The target is the Shigella E3 ubiquitin-protein ligase ipaH9.8.

Target sequence: MLPINNNFSLPQNSFYNTISGTYADYFSAWDKWEKQALPGEERDEAVSRLKECLINNSDELRLDRLNLSSLPDNLPAQITLLNVSYNQLTNLPELPVTLKKLYSASNKLSELPVLPPALESLQVQHNELENLPALPDSLLTMNISYNEIVSLPSLPQALKNLRATRNFLTELPAFSEGNNPVVREYFFDRNQISHIPESILNLRNECSIHISDNPLSSHALQALQRLTSSPDYHGPRIYFSMSDGQQNTLHRPWLMP

Starting minibinder: MLTPEEILKRLGLTYRPDWKFSYEVENFENGEFELIAEGDKLRIIVTYKDGKYHVIIEPNKRR

This is the structural model for those sequences.
């Protein structure tokens, strides 16, 4: 029972009607969830913030650093920002379609729900994610650093900043041609990337891409050689590293699908 | 001590003898250095420290 798109009432009248009807269901579900708190969880503070969010018709719900192990299934339908960072969450409930910013860093998430179509910022670094759902076209910034991700879905064309440091990616994504006046920064340090795709030149000269601490192959070095042989280089700033010899002291376990 | 040509070849990069090279030893005993290889449209910066080459390939927008 998710009252998606039911917030078209006049603000004052909708707010009072919602409290006497729909918001009563929110309060009931969250009060019940509060009674099931584990030791050290601040579910009472979370419920207080939920009630304040609903009563004030706030567009933000901040539940970070409350030692939460879970969330109720019904998040407020009007919020554009959800912060649940620094908890012990293993999953997230269905996200409101209005959501533009999701902060869920430093949890124990192994998966994400379907991402809302208006999402602009996804901050989920320091989790246990192995995969990502489809990324909405609205996404501008994404931090997935310090996860266990093995592959990326297609990147939205609007994406300006991607941080994927320390995952298990084996290849860079294909880079589409973007808007040249937009500065793009992409971080893929500390992955398992062995090749550099030709599409890297679609990242224009105002952009930067970081691929340090990756096991670049001889084929990747040949690609770099072709790039440095061009008299008309117009591609991005490229940061990479190589050990002075074989990287024989670095053993990364192969991921089993 | 490696030459600029030898350093670039180890990194799979083309040595261009018509480029300008700046080579600075930062720690002689550890072999730490910085090499800047600069052509008209491209600059390559190599820093060597702790057994690792750190490389920046970037456009040279001076023209």
């Amino acid at each position: 029972m998710l009252p998606i798109n039911n917030n078209f009432s006049l603000p004052q009248n909708s707010f009072y009607n919602t409290i006497s009807g729909t918001y009563a269901d929110y309060f009931s579900a969250w009060d019940k969830w509060e009674k099931q708190a584990l030791p050290g969880e601040e579910r009472d503070e979370a419920v207080s913030r939920l009630k304040e969010c609903l009563i004030n018709n706030s567009d933000e719900l901040r539940l970070d650093r409350l030692n939460l192990s879970s969330l109720p299934d019904n998040l407020p339908a009007q919020i554009t920002l959800l912060n649940v960072s620094y908890n012990q969450l293993t999953n997230l409930p269905e996200l409101p379609v209005t959501l533009k910013k999701l902060y869920s860093a430093s949890n124990k998430l192994s998966e994400l729900p379907v991402l809302p179509p208006a999402l602009e910022s996804l901050q989920v670094q320091h989790n246990e994610l192995e995969n990502l759902p489809a990324l909405p076209d609205s996404l501008l910034t994404m931090n997935i650093s310090y996860n266990e991700i093995v592959s990326l879905p297609s990147l939205p064309q609007a994406l300006k900043n991607l941080r994927a440091t320390r995952n298990f990616l084996t290849e860079l994504p294909a880079f589409s041609e973007g808007n040249n006046p937009v500065v793009r920064e992409y971080f893929f340090d500390r992955n398992q990337i062995s090749h550099i795709p030709e599409s890297i030149l679609n990242l224009r000269n105002e952009c930067s891409i970081h691929i340090s601490d990756n096991p670049l192959s001889s084929h990747a070095l040949q690609a770099l050689q072709r790039l440095t042989s061009s008299p008309d280089y117009h591609g991005p700033r490229i940061y990479f590293s190589m050990s002075d010899g074989q990287q024989n002291t670095l053993h990364r376990p192969w991921l089993m699908p | 001590m490696l030459t600029p040509e030898e350093i670039l070849k180890r990194l799979g990069l083309t040595y261009r003898p018509d480029w300008k090279f700046s080579y600075e030893v930062e720690n002689f005993e550890n072999g730490e250095f910085e090499l800047i290889a600069e052509g008209d449209k491209l600059r390559i910066i190599v820093t060597y420290k702790d057994g690792k080459y750190h490389v920046i390939i970037e456009p040279n927008k001076r023209r």

Every structure and binding effect described here was predicted by a model, not measured in a laboratory.

## Round 1: L13I

The binder's loop residue L13, which rested against L224 in a target helix, became isoleucine. The predicted hold on the target was neither tighter nor looser. I13 leaned on the target's T228 instead, apparently trading one nonpolar contact for a comparable one. The starting design remained the parent sequence.

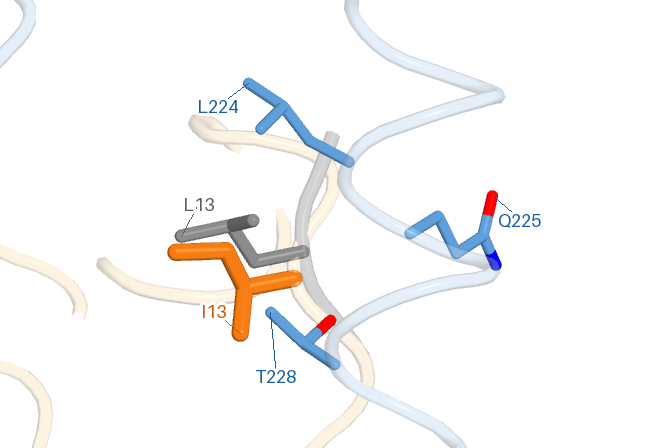
L13I near target L224, Q225 and T228, with the old side chain gray, the new one orange and target residues blue. These views use one predicted model apiece and draw its polar contacts as dashes; the text follows the consensus of the predictions, so the two can differ.

## Round 2: L13N

The same leucine, beside target L224, was replaced with polar asparagine. The bottom line was poorer predicted binding. N13 found no stable partner, and binder L11 left target M242, although binder I7 and R10 picked up contacts at the target's C-terminal end. Losing nonpolar packing probably outweighed those gains, and the mutation was dropped.

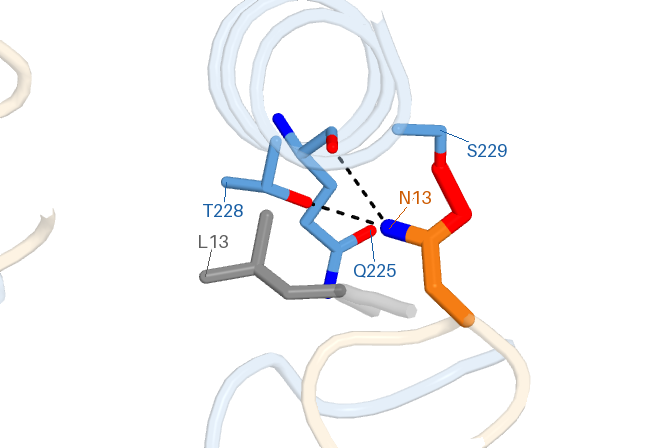
L13N near target Q225, T228 and S229, with the old binder superimposed on the new pose.

## Round 3: K52M

K52, on the binder's fourth strand, formed a salt bridge with target D213 and lay against S241. On the matter of K52M, modelled binding was unaffected. Methionine packed against target M242 and S243, perhaps compensating for the lost charge pair. The parent sequence kept lysine.

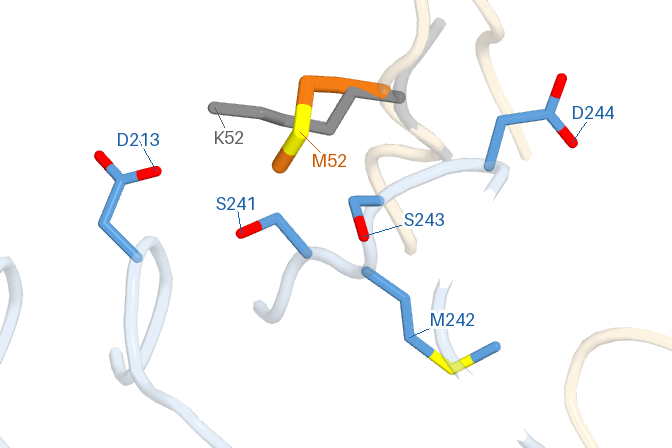
K52M among target D213, S241, M242 and S243.

## Round 4: K61H

In the binder's tail, K61 touched the target loop residue N205. Tested as K61H, the design came out level with the parent sequence in predicted binding. Histidine made no lasting contact, suggesting that the original one contributed little. It was not retained.

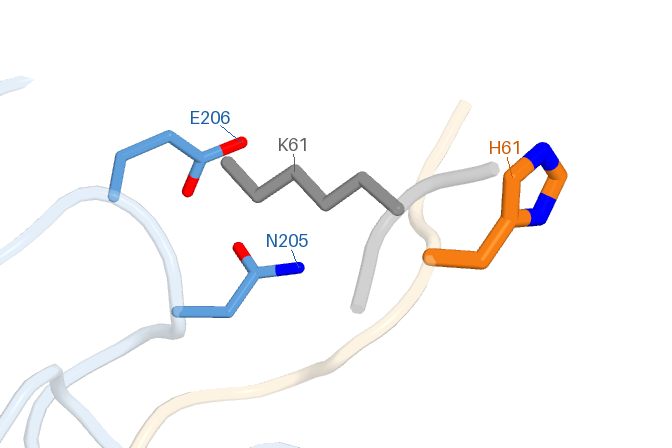
K61H near target N205 and E206.

## Round 5: T14L and R16L

Two binder loop residues became leucine: T14, which grazed target Q225, T228 and S229, and R16, which grazed S229. Computed binding deteriorated relative to the parent sequence. L14 packed against S229, L16 had no steady partner, and binder K61 came near the like-charged target R237. This polar patch may have suited hydrogen-bonding side chains better, but neither mutation could be blamed individually. Both were discarded.

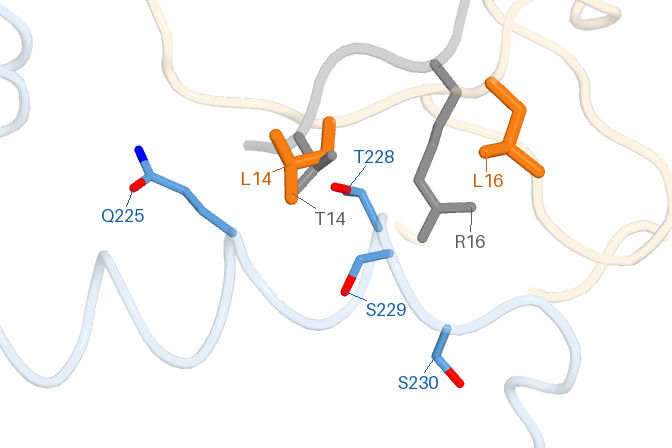
T14L and R16L near target Q225, T228, S229 and S230.

## Round 6: L42S

L42, on the binder's third strand, sat against target T228 and Y233 and was changed to serine. Per the model, this probably lowered affinity by a large margin. S42 hydrogen-bonded to the T228 backbone but lost the packing against both residues. A small hydroxyl apparently could not replace nonpolar bulk, so leucine stayed.

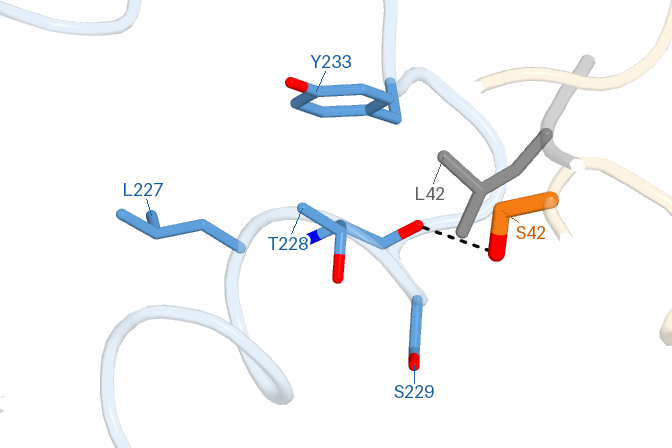
L42S beside target T228 and Y233.

## Round 7: G12D and L42V

The binder's loop residue G12, which skimmed target L221 and Q225, became aspartate, while L42, against T228 and Y233, became valine. The modelled grip was far looser. D12 only brushed Q225 and N248, V42 kept Y233 but not T228, and binder K52 slipped off target S241. Valine may have been too short, though losing a flexible glycine could also have hurt. Neither mutation was kept.

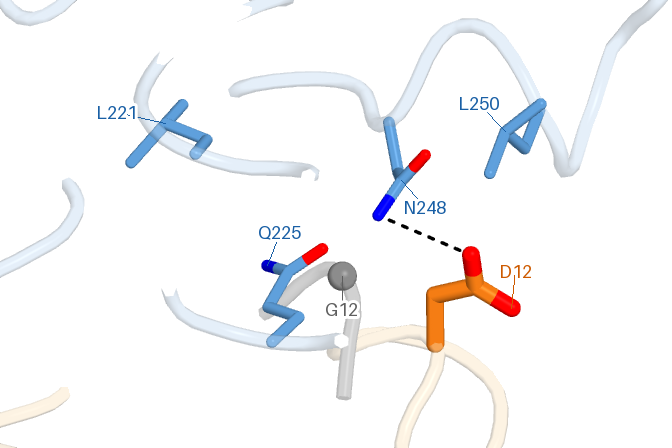
G12D near target L221, Q225, N248 and L250.

## Round 8: L13I and K52Q

Isoleucine again replaced L13, the neighbor of target L224, and glutamine replaced K52, the partner of D213 and S241. Overall, predicted binding was unaffected. I13 met T228, Q52 packed against and hydrogen-bonded to target S243, and binder G12 gained a backbone hydrogen bond with Q225. As in round 3, the D213 salt bridge seemed replaceable. The parent sequence stood.

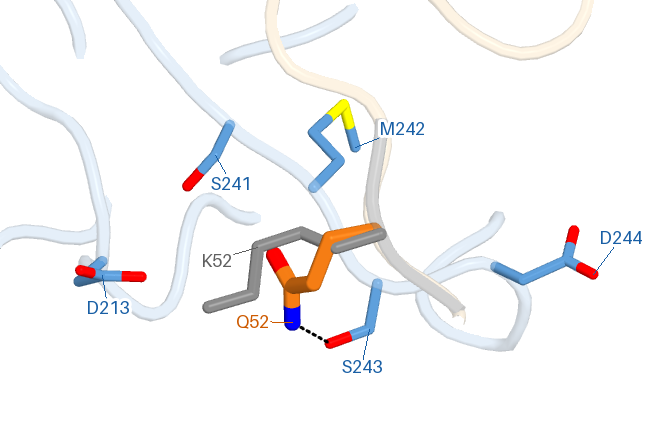
K52Q near target D213, S241 and S243.

## Round 9: K61N

K61, which lay against target N205, was next changed to asparagine. As for computed binding, it was about the same. N61 scarcely reached N205, again implying that this contact mattered little. The mutation was set aside.

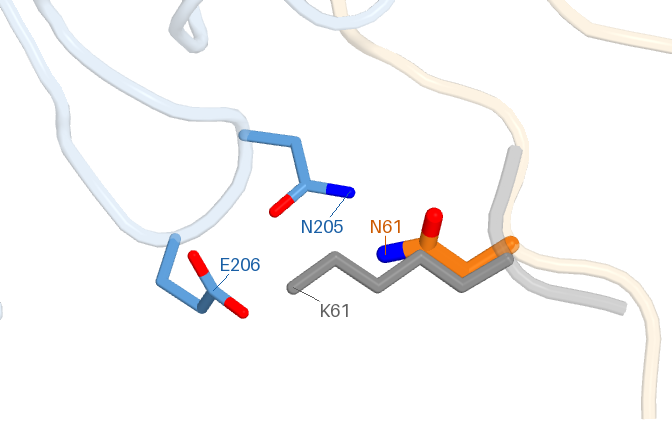
K61N beside target N205 and E206.

## Round 10: L13Y

Tyrosine replaced L13 and its aliphatic contact with target L224. This design was expected to bind less well than the parent sequence. Y13 lay against Q225 and hydrogen-bonded to T228, while binder K52 lost target S241. With isoleucine tolerated and asparagine not, the site seemed to prefer a medium-sized aliphatic group. Leucine remained.

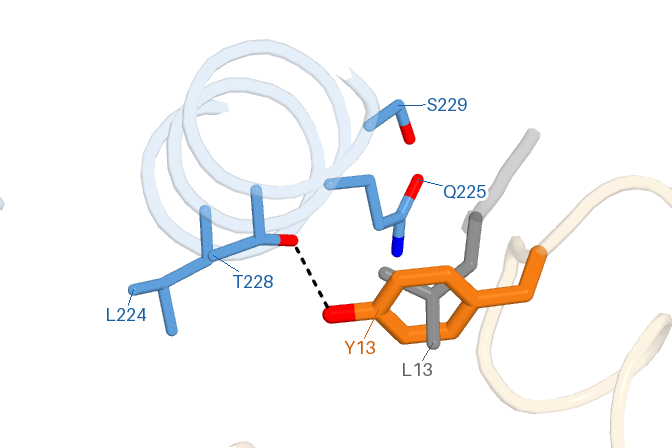
L13Y near target L224, Q225 and T228.

## Round 11: Y48R

Y48, on the binder's third strand, packed against and hydrogen-bonded to target D244. With arginine there, predicted binding improved over the parent sequence. R48 formed a salt bridge with D244, which probably outweighed the losses: binder G51's backbone hydrogen bond to D244, Y53's packing on D244 and K52's on S241. Y48R entered the parent sequence.

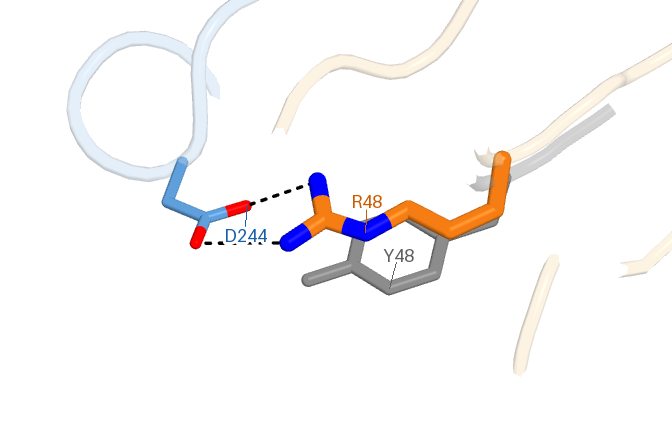
Y48R beside target D244.

## Round 12: F28E

F28, a binder loop residue with no consistent target contact, became glutamate. According to the model, affinity probably fell. E28 had no stable partner on the target either, so the contacts did not explain the result. An effect on the binder's own fold was possible. Phenylalanine was kept.

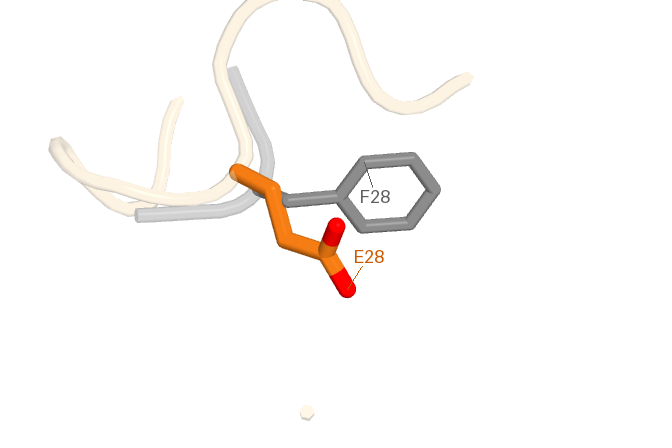
F28E, with no target residue close enough to be drawn.

## Round 13: E26T and H54Y

E26, on the binder's first strand and without a steady target contact, became threonine. H54, on the fourth strand and only brushing target F240 and S241, became tyrosine. The predicted hold was tighter. Y54 packed against target S212 and S241, T26 still had no partner, and binder K61 left N205. The larger ring offered a plausible explanation, but neither mutation was tested alone. Both joined the parent sequence.

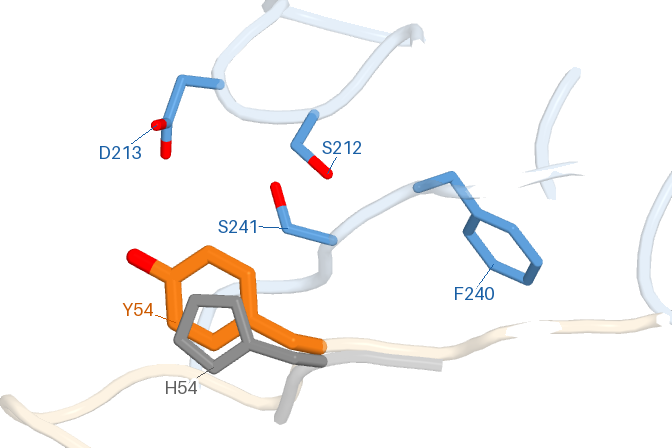
H54Y among target S212, D213, F240 and S241.

## Round 14: V55A and E58S

Two residues on the binder's fourth strand were shortened. V55, which packed against target F240 and paired with its backbone, became alanine, and E58, salt-bridged to R237, became serine. The upshot was far poorer predicted binding.

A55 kept both kinds of F240 contact, and S58 still touched R237, with a hydrogen bond replacing the salt bridge. Farther away, binder L11 and L13 lost contacts with target Q225, and T14 lost a backbone hydrogen bond to T228. Reduced bulk, lost charge or both may have unsettled the wider interface. The pair was dropped.

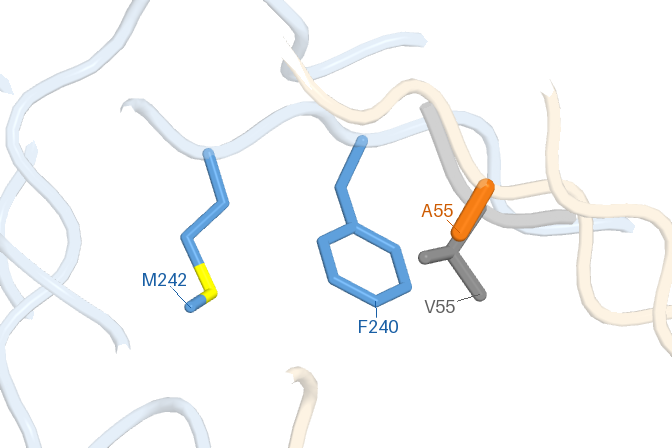
V55A near target F240 and M242.

## Round 15: R62V

R62, in the binder's tail, had no settled target contact. In the case of R62V, modelled binding was unaffected. Valine also found no partner, consistent with a position outside the interface. The parent sequence kept arginine.

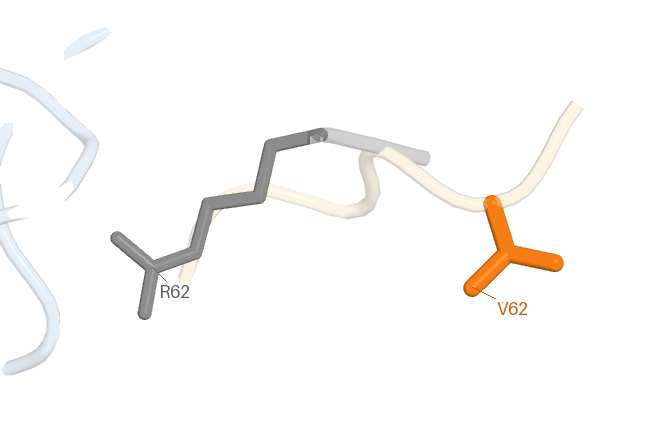
R62V, with the old binder superimposed on the new pose and no target residue near enough to draw.

## Round 16: L42M

Methionine replaced L42, which lay against target T228 and Y233. This design came out ahead of the parent sequence in predicted binding. M42 preserved both contacts. Binder R16 gained a hydrogen bond to the T228 backbone and packing against P231, while T14 let go of S229. Where serine and valine had lost packing, a long, flexible nonpolar chain probably fitted well and let the neighboring loop resettle. L42M was kept.

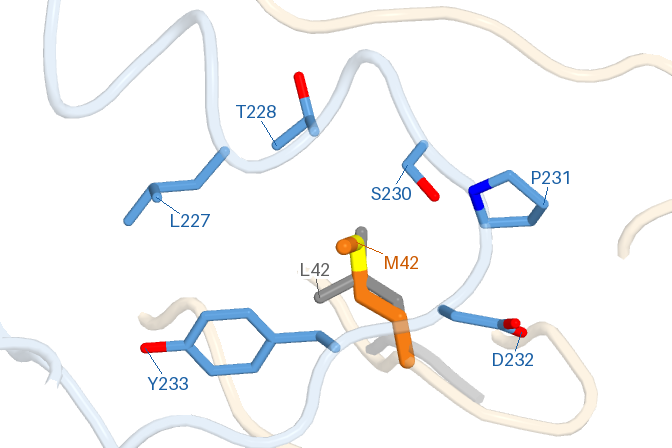
L42M near target T228, P231 and Y233.

## What the target wants from a binder

The best design carried E26T, L42M, Y48R and H54Y, and its predicted binding was far better than that of the starting design.

Final sequence: MLTPEEILKRLGLTYRPDWKFSYEVTNFENGEFELIAEGDKMRIIVTRKDGKYYVIIEPNKRR

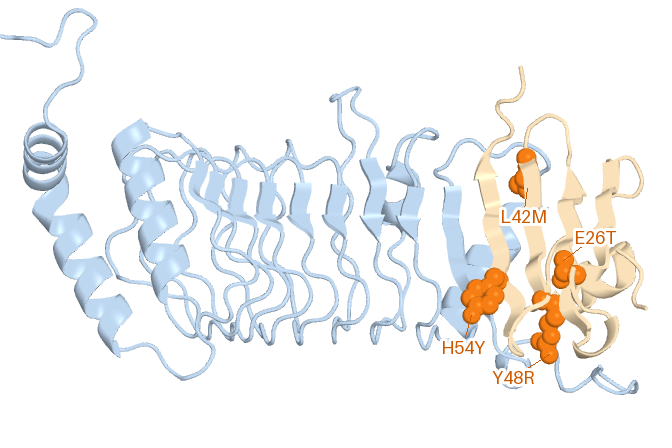
The final complex, with the target pale blue, the binder pale orange and side chains that differ from the start as orange spheres.

The predictions favored a binder strand paired with the target's strand, through backbone hydrogen bonds from binder Y53, V55 and I57 to target M242, F240 and I238. Beside it, binder M42, I44 and I57 covered target T228, with M42 and I57 also reaching Y233. Position 42 did best with a long nonpolar side chain, and position 13 with leucine or isoleucine.

Around this core, the model favored arginine at binder position 48, opposite target D244. Tyrosine at 54, against S212 and S241, was supported only together with E26T. Binder T14 and R16 ended up hydrogen-bonded to the target's helix around T228, while positions 52, 61 and 62 tolerated the substitutions tried.

The predictions argued against serine at 42, asparagine or tyrosine at 13, and glutamate at 28. They also disfavored three pairs whose members were never separated: G12D with L42V, T14L with R16L, and V55A with E58S.